Designing a nanobody against a NERD domain-containing protein

How can one binder cover oily side chains without burying the charges beside them unpartnered? That is the problem on this NERD domain-containing protein from Nonomuraea, where a helical face of mixed chemistry adjoins strands and loops. All structures and binding effects here are computed predictions, with no experiments behind them.

Target: MDHLVIGPGGVVLVDSKRWHRNSSIRGHGGRLWIGRRPADSLVQATVFEAARVGEVLRAAGWKVPVMPVVAVHGAKLPRWGALTVSGVTMLRADRLCGWIRRHPPQLSSEQVASISTAAERVFPPYSAVE

Starting nanobody: QVQLQESGGGLVAAGGSLRLSCAASGNTANIYTMGWYRQAPGKERELVASITLIGTTKYADSVKGRFTISRDNAKNTVYLAMASLKPEDTAVYYCAAILWNWFTFDPLTLETVDYWGQGTQVTVSS

Here is the predicted structure of the unmutated complex.
Amino acid sequence: MDHLVIGPGGVVLVDSKRWHRNSSIRGHGGRLWIGRRPADSLVQATVFEAARVGEVLRAAGWKVPVMPVVAVHGAKLPRWGALTVSGVTMLRADRLCGWIRRHPPQLSSEQVASISTAAERVFPPYSAVE
Amino acid sequence: QVQLQESGGGLVAAGGSLRLSCAASGNTANIYTMGWYRQAPGKERELVASITLIGTTKYADSVKGRFTISRDNAKNTVYLAMASLKPEDTAVYYCAAILWNWFTFDPLTLETVDYWGQGTQVTVSS
């Protein structure tokens, strides 16, 4: 399930995914792996959706980056609880809010409100993160 | 690590058609923009056409209406259908690719290209 989180640290596209608890998520050879299978289609689909969001925002006058994140439920991640491969970040779902908040502020409260309004024209309402 | 392989170049009479293909292999999942540059003898390499993962296209003014770029994302392959070819279109055509960058989307330029193909010769005879 995709949703958009818009806050002072930027625009984050979140896709929440659940895997079996015995699955491992790792990076190897420049590719994302879930268990023994490469996850190339997941990466491409995530990049596609982030790019679509970016184009919608640009058309509304906002040239802002869109950071794609997969919030992981169930599966095991490396010790840090996060992994970035090919510009897509996989991270434990319970670390998501903390991860978003660590980004340096880039957007004012007024910009966050305006971007959120523009995004509502294409997406269901989102919560902004302070 | 991405490899780009062009095909479809050759010799064609003026007014004729060719279709170029470029297949990407390797770590291709985050290729965002693919496109074609060309370089004629004694000239700088110039953008011909580009297409993004989400289907946004751009064309050089000199080829608008005659060339069509398309892309099959599942096959990581880009195509350039060239029609109404002129001797001025004679050049080496290079496939180019840019990896996705979520900070800023720059246009496909010589400075931003992450991977190049080896080039394929297109020759249009009078």

Numbering runs sequentially along each chain rather than following an antibody scheme. Each round edits the baseline, the best nanobody so far.

1. Is the A29H variant predicted to bind more strongly? No, far more weakly. In CDR1, A29 rests against the target's D40 and V43, whereas the histidine variant has no reliable pose. An imidazole ring may be too large for a space that suits a methyl group.

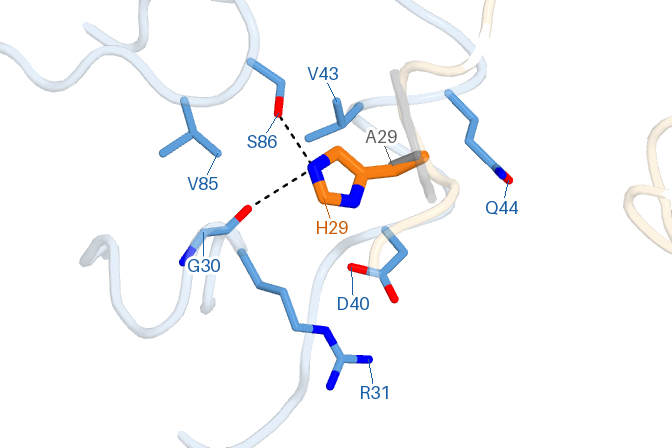
A29H near target D40, V43 and Q44, with the old side chain gray, the new one orange and target residues blue. Only one of the repeated predictions is pictured each time, with dashes for its possible hydrogen bonds; the text counts only contacts that most of the models share.

2. Does I54T weaken predicted binding? No, it strengthens it. In CDR2, threonine keeps isoleucine's contacts with target F48, A51, R52 and E55 and adds a hydrogen bond to E55, as does binder Y32. A branched side chain with a hydroxyl plausibly suits this border between oily and charged surface. I54T enters the baseline.

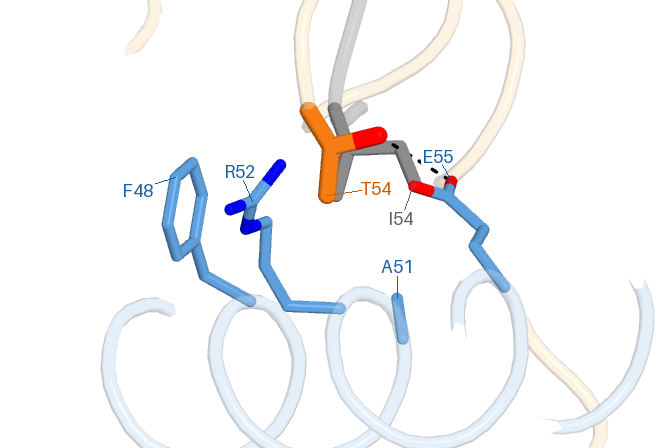
I54T beside target F48, A51, R52 and E55.

3. Is any binding benefit expected from Y32K/W100K/W102L? None; the set is a large liability, with no dependable pose. In the baseline, CDR1's Y32 touches target A51 and bonds to E55. In CDR3, W100 covers target V47, A50, P68 and G87, while W102 lies along V66, M67, P68 and G87. Lysine probably suits the nonpolar patch poorly, but three aromatic residues go at once, so none can be singled out.

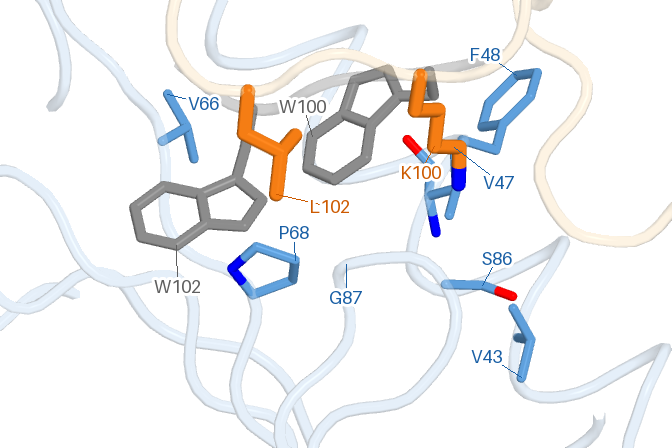
W100K and W102L, laid onto the baseline pose, near target V47, V66, P68 and G87.

4. Is the W102A variant predicted to bind more strongly? Yes. Alanine touches only target P65, giving up tryptophan's broad packing and its hydrogen bond to the target's G87 backbone. Lost contacts do not explain a gain, though a smaller residue may let CDR3 settle more easily. W102A is kept.

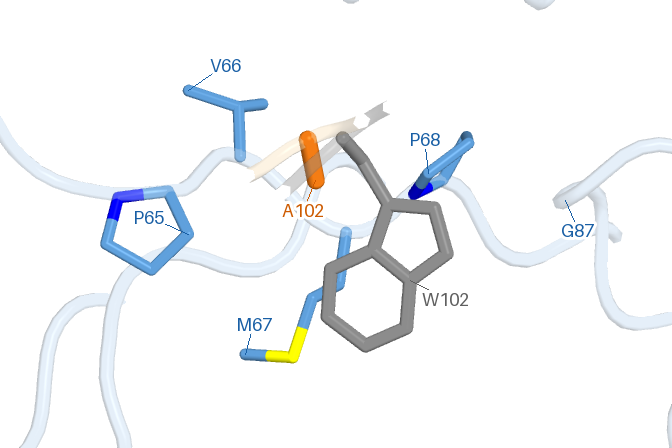
W102A beside target P65, V66, M67, P68 and G87.

5. Does N30K make the nanobody a weaker binder in the model? Yes, much weaker. Both residues at this CDR1 position touch target S86, while binder N27 shifts its hydrogen bond from the backbone of target G29 to that of G30. So small a rearrangement hardly explains the drop; lysine's length or charge may be unwelcome.

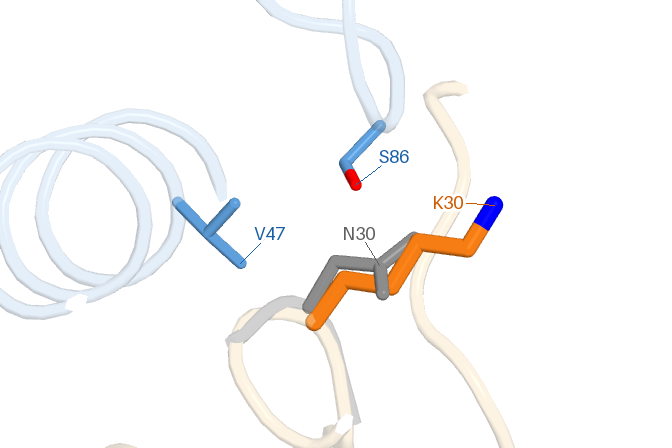
N30K near target V47 and S86.

6. Does any predicted benefit come from N27I/N30Q/L53N/A102D? No, they do substantial harm, and the pose becomes uncertain. Isoleucine cannot make N27's side-chain bond to the target's G29 backbone, and glutamine lengthens the residue facing target S86. Polar groups also replace L53, which lies against target Q44, V47 and F48, and A102, beside target P65. Any of these could contribute.

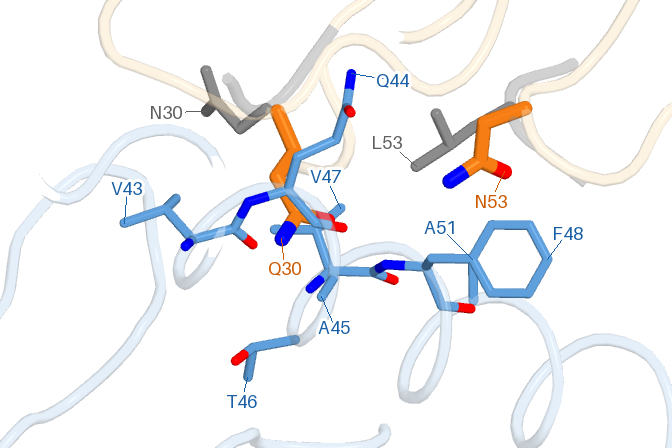
L53N and N30Q, laid onto the baseline pose, near target V43, Q44, V47 and F48.

7. Is the N30S/L53P/T54I variant expected to bind more strongly? No, far more weakly, with no trustworthy pose. The edits shorten the residue at target S86, remove leucine from target V47 and F48, and undo threonine's bond to target E55. Proline may also distort CDR2, though its effect is not isolated.

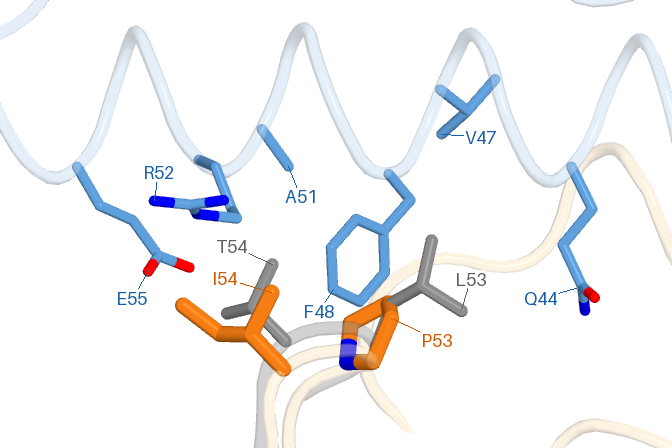
T54I and L53P, laid onto the baseline pose, near target V47, F48, A51 and E55.

8. Does T54S weaken predicted binding? Yes. Serine still bonds to target E55 but loses threonine's packing against F48, A51, R52 and E55. New hydrogen bonds from binder T52 and T56 to target E55, and from binder Y32 to target R58, do not compensate. Threonine's methyl group therefore seems to matter.

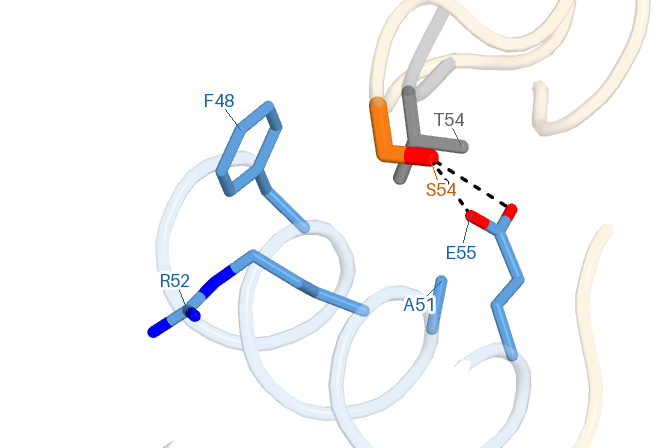
T54S beside target F48, A51, R52 and E55.

9. Is there a modelled benefit from T52P? None; it is a liability. Binder T52 only grazes target E55, and proline makes no lasting contact. Yet binder Y32 loses its bond to E55, and binder L53 leaves target Q44 and V47. Proline probably reshapes CDR2 and displaces its neighbors.

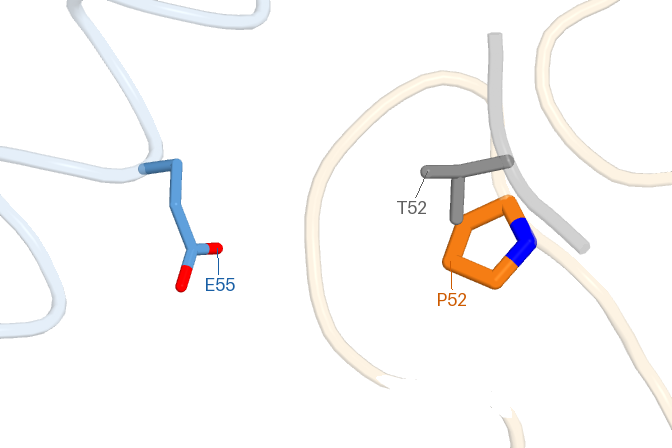
T52P near target E55.

10. Is the T52S/L53Q/T54V/F103S variant predicted to bind more strongly? No, much more weakly, and it cannot be placed reliably. In CDR2, serine trims T52, glutamine brings an amide to target V47 and F48, and valine removes a hydroxyl bonded to target E55. CDR3 loses the ring resting on target P65. Reduced nonpolar packing is a plausible cause, but the edits cannot be separated.

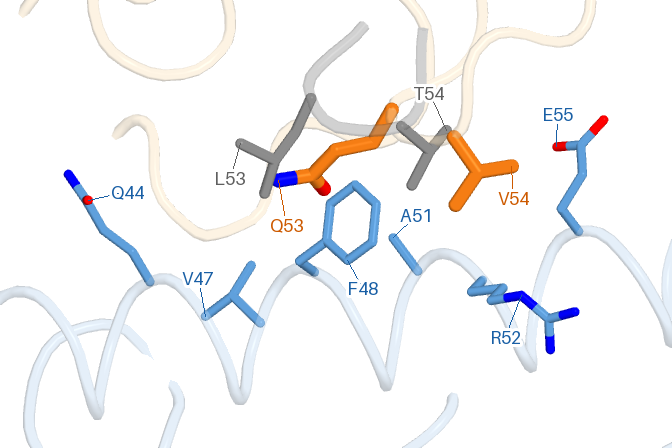
T54V and L53Q near target V47, F48, A51 and E55.

11. Does T54V/K58N/W100F/F103Y make a weaker predicted binder? No, a stronger one. V54 preserves threonine's packing without its hydrogen bond, and binder T52 now bonds to target E55. F100 keeps target V47, A50 and P68 but releases G87. Y103 touches target P65 and M67, and its backbone bonds to target R58. Binder position 58 makes no steady contact either way. The smaller ring at 100 may help CDR3 fit, but credit belongs to the set, and all four edits carry forward.

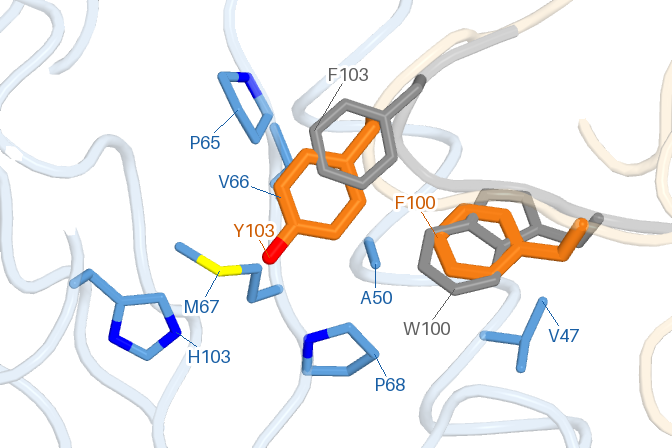
W100F and F103Y near target V47, A50, P65, M67 and P68.

12. Is any binding benefit predicted from N30H/A102M/F105N? No, binding appears weaker. H30 loses the bond that N30 now makes to the target's S86 backbone. M102 still touches target M67 but lacks A102's backbone-to-backbone bond with target V66. In CDR3, F105 covers target A50, A51, G54, R58 and V66, whereas asparagine merely brushes R58. Each loss could contribute.

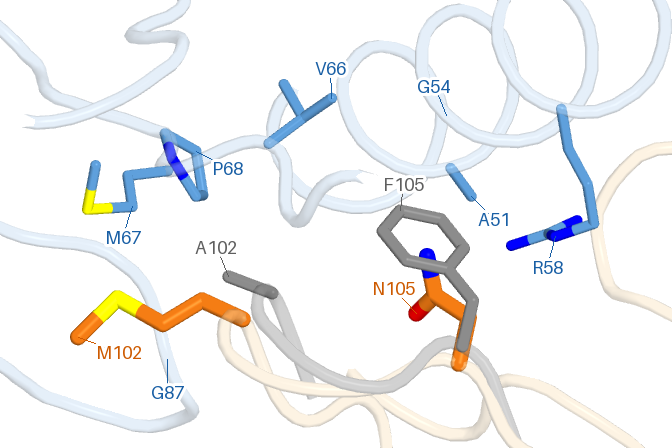
F105N and A102M near target A51, G54, R58, V66 and M67.

13. Is the V54G/F100Y/A102L variant computed to bind more strongly? No, far more weakly. Y100 adds contact with target A51 and a bond to the target's V66 backbone, while L102 loses alanine's bond to that residue. Glycine gives up nearly all of valine's packing around target F48 and E55. That echoes T54S, although the blame here cannot be assigned.

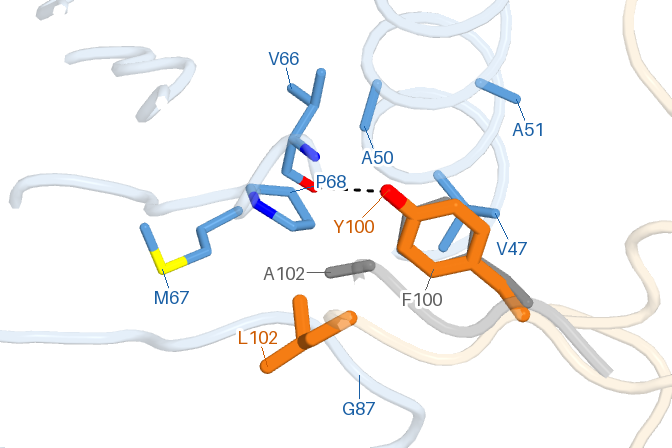
F100Y and A102L near target V47, A51, V66 and M67.

14. Does L53I/I98K/L110E weaken predicted binding? No, it strengthens it. I53 keeps target F48 but lets go of V47. Positions 98 and 110 in CDR3 have no steady target contact before or after. Elsewhere, binder D106 gains a salt bridge with target R58, and binder F100 reaches target G87. The new charges may help indirectly by rearranging the loop, though no edit is tested alone. All three join the baseline.

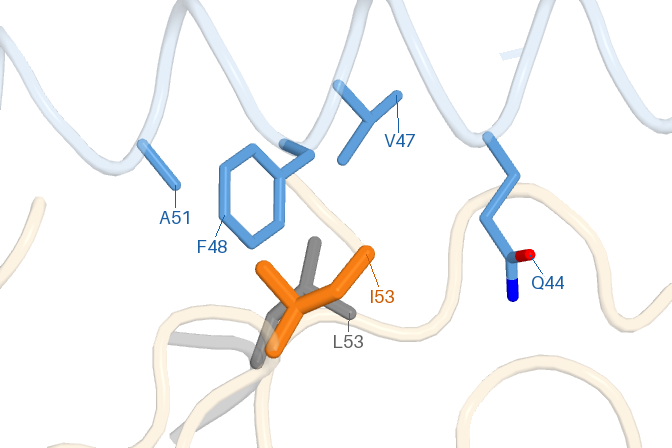
L53I beside target Q44, V47, F48 and A51.

15. Is a binding benefit expected from A102P? No benefit, and no harm. Proline retains alanine's packing on target M67 and the backbone bond with V66. Since proline has no backbone NH, that bond presumably uses the binder's carbonyl. The baseline keeps alanine.

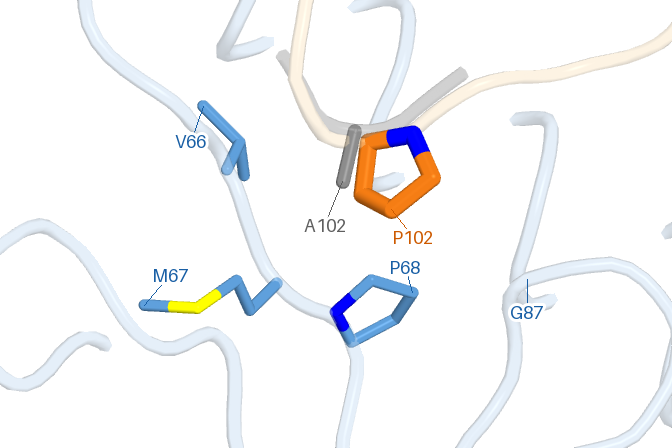
A102P beside target V66 and M67.

16. Is the N30L/Y32R/T56A/F100Y variant predicted to bind more strongly? No, much more weakly. L30 adds target V43 to its S86 contact, and Y100 again bonds to the target's V66 backbone while binder A102 loses its bond there. R32 barely reaches target A51, and binder positions 32, 52 and 56 all lose their hydrogen bonds to target E55. Dismantling that network is a likely cost, though not an isolated one.

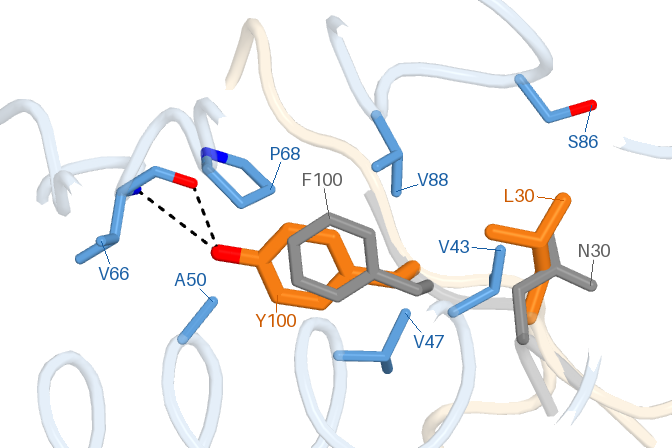
F100Y and N30L near target V43, V47, V66 and S86.

The best design overall comes from round 14. It differs from the start by L53I/I54V/K58N/I98K/W100F/W102A/F103Y/L110E and is predicted to bind far more strongly, with a confidently modelled interface.

Final nanobody: QVQLQESGGGLVAAGGSLRLSCAASGNTANIYTMGWYRQAPGKERELVASITIVGTTNYADSVKGRFTISRDNAKNTVYLAMASLKPEDTAVYYCAAKLFNAYTFDPLTEETVDYWGQGTQVTVSS

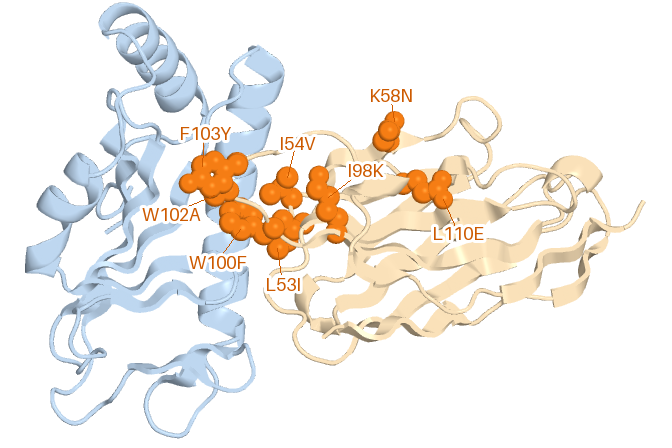
The final complex, with the target pale blue, the binder pale orange and side chains that differ from the start as orange spheres.

What does this target want from a binder? On its helical face, the predictions favor a nonpolar residue at binder position 53 against target F48, and a compact branched one, threonine or valine, at 54. Target E55 takes hydrogen bonds from binder Y32, T52 and T56, while target R58 pairs with binder D106.

In CDR3, the favored design places F100 over target V47, A50 and P68, F105 over A51, G54 and V66, and Y103 on P65. Position 102 does best with alanine or proline, its backbone bonded to target V66. At the edge, binder A29 stays small, N27 and N30 meet target loops, and framework N73 and N76 bond to target Q44.

Single edits argue against histidine at binder position 29, lysine at 30, proline at 52, serine at 54 and tryptophan at 102. Less certainly, because the evidence comes from combined edits, the predictions disfavor polar residues at 53, tyrosine at 100, and removing the aromatic rings or the hydroxyls around target E55.